# Editing a minibinder against mbGIPC

A phenylalanine juts from a helix of mbGIPC, a protein from Monosiga brevicollis, beside a site formed by that helix, nearby strands and several loops. A 94-residue minibinder was modelled against this site and changed one edit at a time, with each candidate built on the running best. All structures and outcomes here came from computation, and none was measured in an assay.

Target sequence: GPKGTEKTVKVIKDGPALGLTISDNGAGYAFIKKIREDSIMSRVANVAVGDHIAKINGTDLNGCRHFEVARMLKEIPIGSEFTMICVEPKKSESKV

Starting binder: MARDEGLTPEERREALEAIFELVWFEVRLQASLAGEELLLTEADVRRLFEEFLRANPGLTARAIQRRYAAFSDAFMEVVEAENQKYLAAKRRRQ

The predicted pose of the binder on its target:
């Protein structure tokens, strides 16, 4: 998985939009670029801008492009709970 | 644009069209994921894409294919900025 602090994030998708913008660097894992104010994801503890999304419901996302991850998140049924493994990168290593 | 890293003009056109199809798919997905209303049409986004390529003449079809994430990150900011103008205008009419 990506290097850094692993966090288990449980989210109830109680609407059509999570409030995320995600991106990638062309390799490895996609990461959270923005979290929209007053969104489902803004109310979830222990998730933050800059976190990499390593897994969704047990599926390893290594090599998935950010738009593929976005599609996976969109396809999660409204009303269901899903789990992400997010990884907070090390603070001393700047990222673009 | 007759020469794009060994592509014929037709191959370049086809590559750019395939890239645009992915771009339009991504614009819609990212707006949906963010929970943001998308007021730009496909034609609007195509115009922005063509303008972006014109402003960045070194950004060939092959360059975009090799580094799609970097291209996408930059272009999505352009799309977001343009969509925000329409959203702001719509809010003022309420």
């Amino acid at each position: 998985g990506p290097k850094g602090t692993e966090k288990t994030v449980k989210v109830i998708k109680d609407g059509p939009a999570l409030g995320l913008t995600i991106s990638d660097n062309g390799a490895g894992y996609a990461f959270i670029k923005k979290i929209r104010e007053d969104s489902i994801m803004s109310r979830v503890a222990n998730v933050a801008v800059g976190d990499h999304i390593a897994k969704i419901n047990g599926t390893d996302l290594n090599g998935c492009r950010h738009f593929e991850v976005a599609r996976m998140l969109k396809e999660i049924p409204i009303g269901s709970e899903f789990t992400m493994i997010c990884v907070e990168p090390k603070k001393s290593e700047s990222k673009v | 644009m007759a020469r794009d890293e060994g592509l014929t003009p037709e191959e370049r056109r086809e590559a750019l069209e395939a890239i645009f199809e992915l771009v339009w798919f991504e614009v819609r997905l990212q707006a949906s994921l963010a929970g943001e209303e998308l007021l730009l049409t496909e034609a609007d986004v195509r115009r922005l894409f063509e303008e972006f390529l014109r402003a960045n003449p070194g950004l060939t079809a092959r360059a975009i294919q090799r580094r799609y994430a970097a291209f996408s990150d930059a272009f999505m900011e352009v799309v977001e900025a343009e969509n925000q103008k329409y959203l702001a205008a719509k809010r003022r009419r309420q």

The starting binder met the site with two helices. Helix 1 ran past the target's Phe67, Arg71 and Lys74 and reached its Leu18 and Leu20. Helix 4 faced the target's Ser23 to Asn25, along with Lys33 and Lys34.

## Candidate 1: Leu22Lys

Predicted binding remained comparable after Leu22Lys, and the starting design stayed the running best. The leucine, in binder helix 1, had rested against the target's Phe67, whereas lysine found no steady partner. The binder's Glu26 also lost its contacts with target His66, and its Gln30 lost a hydrogen bond to the target backbone. The contacts did not explain why these losses were tolerated.

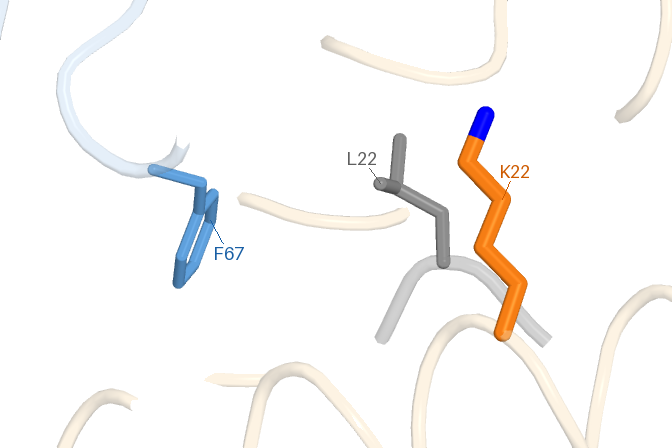
Leu22Lys beside target Phe67, with the old side chain in gray, the new one in orange and the target in blue. These views use one predicted model apiece and draw its polar contacts as dashes; the text goes by what most predictions agree on, which may be fewer bonds.

## Candidate 2: Leu29Asp

The Leu29Asp variant lost predicted affinity and was set aside. In helix 1, the leucine had lain against the target's Arg71 and Lys74, and aspartate formed salt bridges with both. Arginine and lysine carry their charges on long hydrocarbon stems, however, and covering those stems may have been worth more than pairing with the charges.

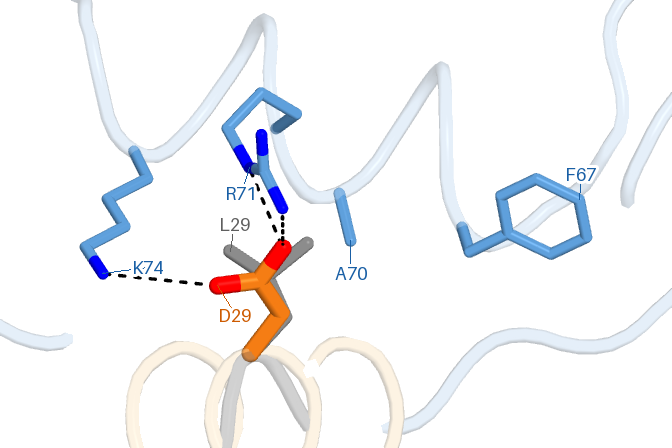
Leu29Asp with target Phe67, Ala70, Arg71 and Lys74.

## Candidate 3: Ala69Trp

Introduced into the running best, Ala69Trp produced a large gain in predicted binding and was carried forward. The helix 4 alanine had touched Asp24 and Asn25 in a target loop, and tryptophan extended that contact to Gly26. Glycine leaves the backbone exposed, so the broad indole ring probably found a surface that a methyl group could not reach. The gain came even though binder Leu33 lost contact with target Ile22.

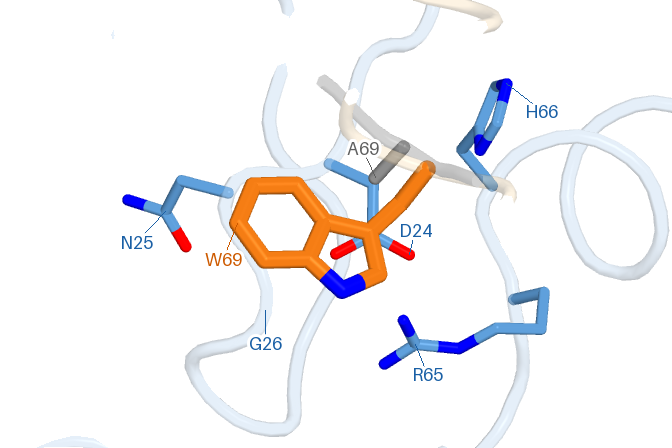
Ala69Trp with target Asp24, Asn25, Gly26, Arg65 and His66.

## Candidate 4: Ser32Phe

With Ser32Phe in place, the binder was predicted to bind far worse. The serine, near the end of helix 1, had made a hydrogen bond to target Lys74. Phenylalanine instead leaned on that lysine and on target Pro16, while the binder's neighbouring Leu33 traded target Leu18 for Ile22. The bulky ring may have disturbed how the helix end was seated.

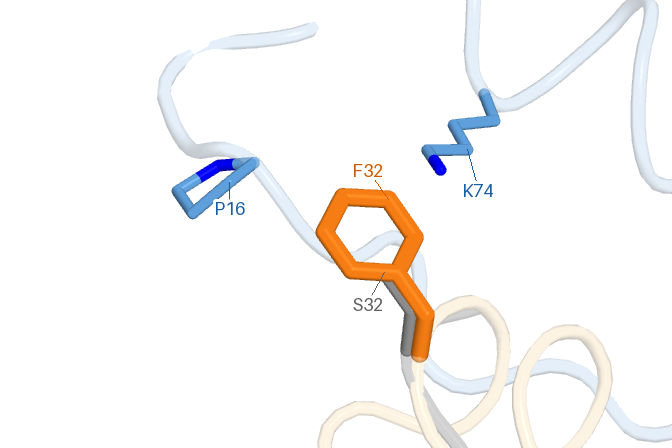
Ser32Phe with target Pro16 and Lys74.

## Candidate 5: Leu22Trp

Leu22Trp weakened computed binding relative to the running best. Tryptophan lay against target Phe67 just as leucine had, and it picked up no further partner. Two aromatic rings can pair favorably, but perhaps the geometry here did not suit them. The contacts alone gave no reason for the loss.

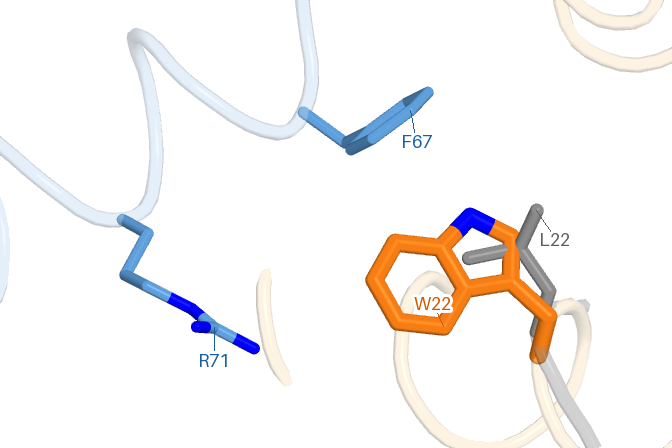
Leu22Trp with target Phe67 and Arg71.

## Candidate 6: Gly35Pro

The Gly35Pro variant was expected to show much weaker binding than the running best. The glycine, in the loop just after helix 1, had only grazed the target's Ala17 and Arg36, yet with proline the binder could not be placed reliably on the target. Glycine allows backbone angles that proline's ring forbids, so the edit likely disrupted the turn out of the helix.

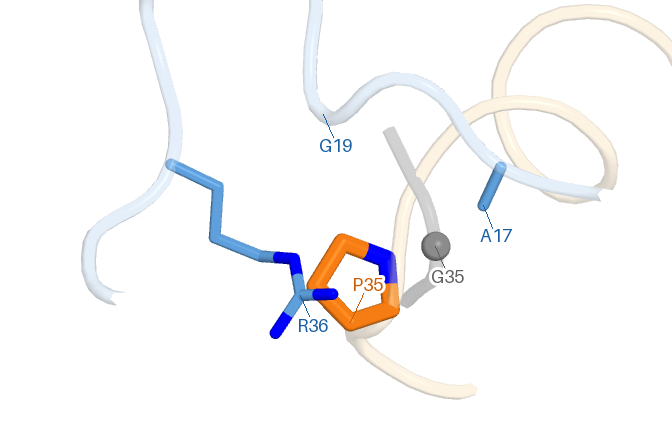
Gly35Pro, overlaid on the earlier design's pose, with target Ala17, Gly19 and Arg36.

## Candidate 7: Gln30Met

Modelled binding deteriorated sharply after Gln30Met. From helix 1, the glutamine had made a hydrogen bond to the backbone of Ile22 in a target strand. Methionine settled against His66, Phe67 and Ala70 on the target helix instead. Among other shifts, binder Leu22 left target Phe67 and binder Ser32 lost its bond to target Lys74. A strand edge exposes polar backbone groups, which the glutamine amide presumably satisfied in a way methionine could not.

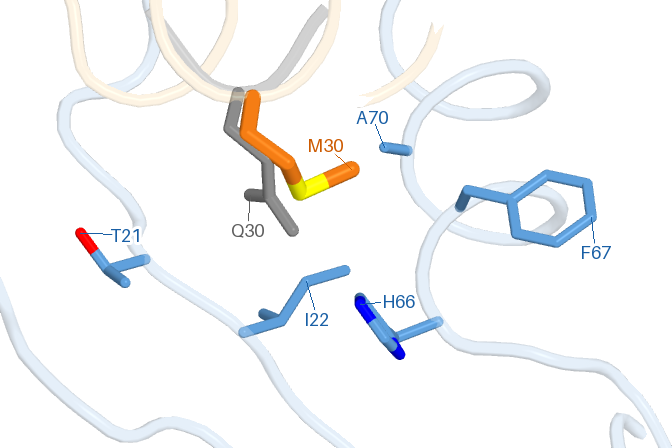
Gln30Met with target Thr21, Ile22, His66, Phe67 and Ala70.

## Candidate 8: Leu22Tyr

The Leu22Tyr variant lost affinity in the prediction. Tyrosine preserved the contact with target Phe67, so again no missing partner accounted for the result. Taken with tryptophan, it suggested that a compact, branched side chain fitted against this ring better than a larger aromatic one.

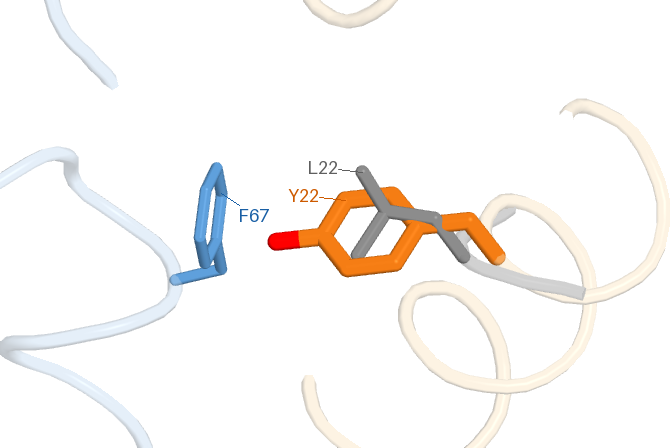
Leu22Tyr beside target Phe67.

## Candidate 9: Tyr68Met

Placed in the running best, Tyr68Met produced a large loss in predicted binding. The helix 4 tyrosine had nestled against the target's His66 and Phe67, while methionine made no lasting contact. The binder's Leu22 and Glu26 also came away from target Phe67, and its Trp69 from target Asp24. The rigid ring may therefore have helped hold both binder helices in position.

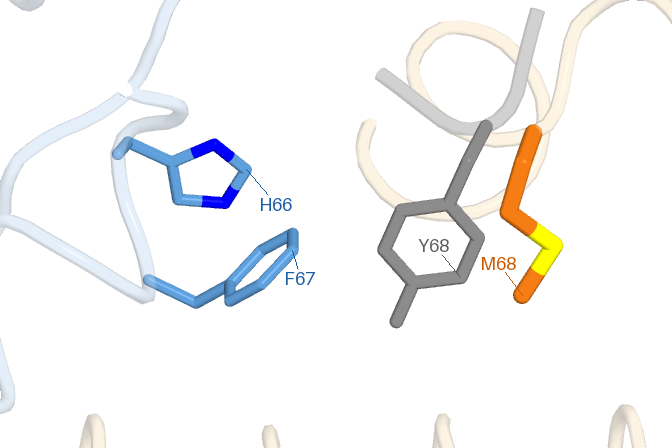
Tyr68Met with target His66 and Phe67.

## Candidate 10: Ser32Leu

Carrying Ser32Leu, the binder was predicted to bind the target worse. Leucine replaced the hydrogen bond to target Lys74 with a nonpolar contact, and binder Leu33 again picked up target Ile22. The penalty was smaller than with phenylalanine, which fitted the idea that this position had limited room.

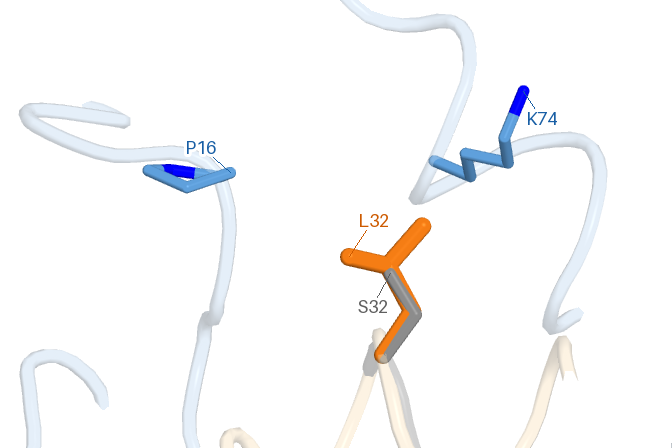
Ser32Leu with target Pro16 and Lys74.

## Candidate 11: Ser32Ala

The Ser32Ala variant was expected to bind on par with the running best, so serine stayed. Alanine touched target Lys74 without a hydrogen bond, and binder Glu77 gained a salt bridge to target Lys34. Since the hydroxyl could go at no clear cost, bulk seemed the likelier problem with leucine and phenylalanine.

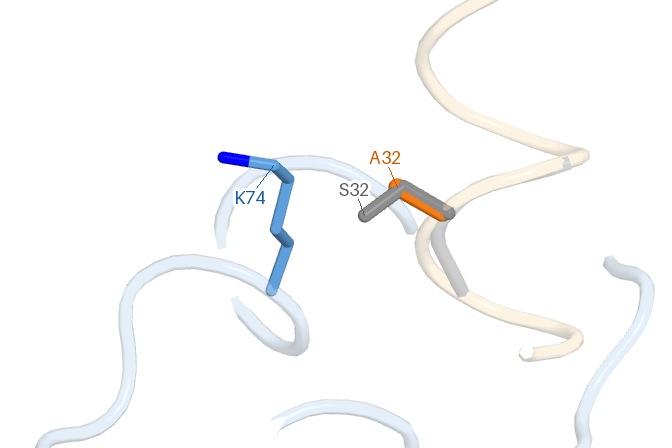
Ser32Ala beside target Lys74.

## Candidate 12: Ala34Phe

Ala34Phe was predicted to bind more strongly than the running best, and it was carried forward alongside Ala69Trp. At the tip of helix 1, alanine had used its backbone to hydrogen-bond with the target's Leu20 and Arg36. Phenylalanine kept the Arg36 bond and spread across target Gly19, Leu20, Thr21, Lys34 and Arg36. Binder positions 33 and 34 both lost their backbone bonds to target Leu20, but the newly covered surface apparently outweighed them.

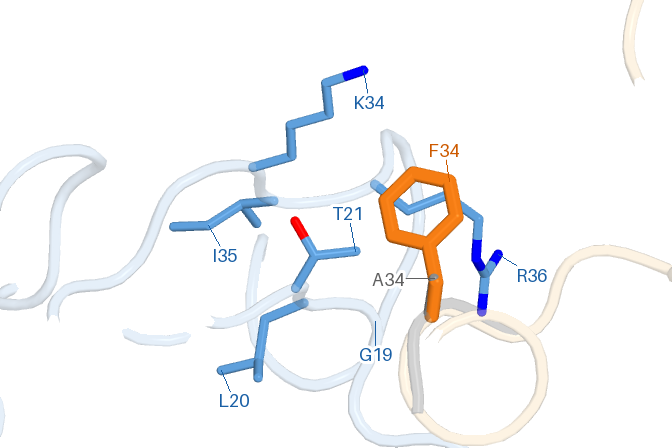
Ala34Phe with target Gly19, Leu20, Thr21, Lys34, Ile35 and Arg36.

## Candidate 13: Leu22Lys

Predicted binding deteriorated steeply after Leu22Lys was made in the Ala34Phe/Ala69Trp binder. Lysine only brushed target Phe67. On helix 4, the binder's Tyr68 and Ser72 lost contacts with target His66, and its Trp69 lost target Asp24. The same edit had been neutral in the starting design, so the revised interface may have depended more on the leucine for its alignment.

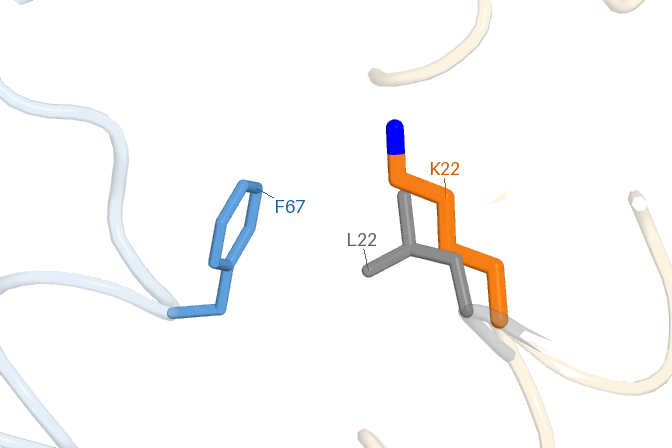
Leu22Lys beside target Phe67.

## Candidate 14: Leu33Tyr

The Leu33Tyr variant suffered a large loss of predicted affinity. Near the end of helix 1, the leucine had tucked among the target's Leu18, Leu20, Ala70 and Leu73, its backbone hydrogen-bonded to that of target Leu18 and Gly19. With tyrosine, no dependable arrangement of the complex emerged. A longer, rigid side chain with a polar tip probably did not fit this hydrophobic pocket.

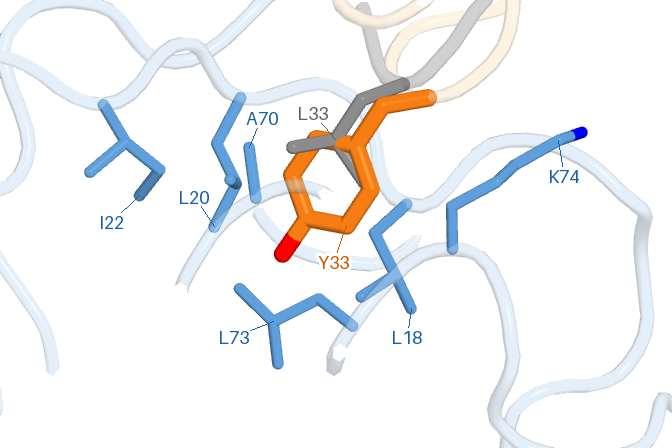
Leu33Tyr, overlaid on the earlier design's pose, with target Leu18, Leu20, Ile22, Ala70, Leu73 and Lys74.

## Candidate 15: Phe34Gly

Introduced into the running best, Phe34Gly produced a loss in computed binding, and phenylalanine stayed. Glycine restored the backbone hydrogen bond with target Leu20 but gave up the ring's contacts and the bond to target Arg36. This supported the view that side-chain coverage mattered here, although glycine may also have loosened the helix end.

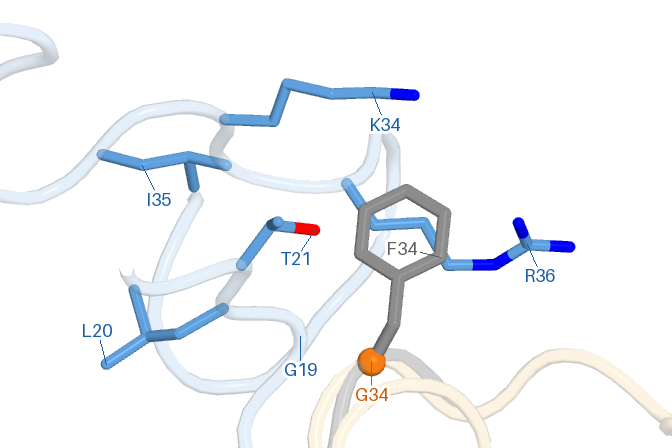
Phe34Gly with target Gly19, Leu20, Thr21, Lys34, Ile35 and Arg36.

## Candidate 16: Glu77Asp

With Glu77Asp in place, the binder was predicted to bind better, and the edit was kept. The helix 4 glutamate had formed salt bridges with the target's Lys33 and Lys34, whereas aspartate paired only with Lys33. The contacts did not explain the gain, though a shorter side chain might give up less freedom on binding. Target Lys34 still had a partner in binder Glu80.

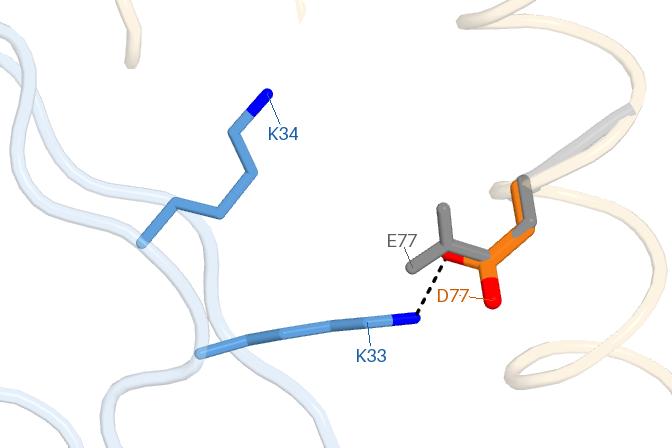
Glu77Asp with target Lys33 and Lys34.

## Ala34Phe/Ala69Trp/Glu77Asp

The best design overall carried Ala34Phe/Ala69Trp/Glu77Asp. It was predicted to bind far better than the starting design, and its interface was modelled with confidence.

Final binder: MARDEGLTPEERREALEAIFELVWFEVRLQASLFGEELLLTEADVRRLFEEFLRANPGLTARAIQRRYWAFSDAFMDVVEAENQKYLAAKRRRQ

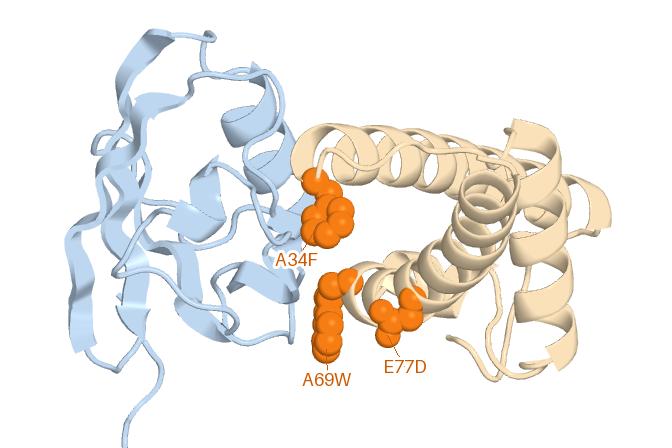
The whole final complex, with the target in pale blue, the binder in pale orange and the side chains that differ from the start as orange spheres.

## What this target wanted from a binder

On binder helix 1, the predictions favored Leu33 in the hydrophobic pocket, an aromatic ring at position 34 over the adjoining strands, and the Gln30 amide facing the backbone of target Ile22. Leucine was preferred at binder position 22, against target Phe67, and at position 29, along target Arg71 and Lys74. Binder position 32 did best with a small residue, either serine or alanine.

On helix 4, they favored Tyr68 against the target's His66 and Phe67, and Trp69 over the target loop from Asp24 to Gly26. The binder's acidic Asp73, Asp77 and Glu80 met the target's Lys33 and Lys34. Of those three positions only 77 was varied, and there the shorter acid was preferred.

The predictions argued against bulk at binder position 32, tyrosine at 33, glycine at 34, proline at 35, and methionine at 30 or 68. They also disfavored large aromatics at 22, and charge in place of leucine at 29 or, once the interface had changed, at 22.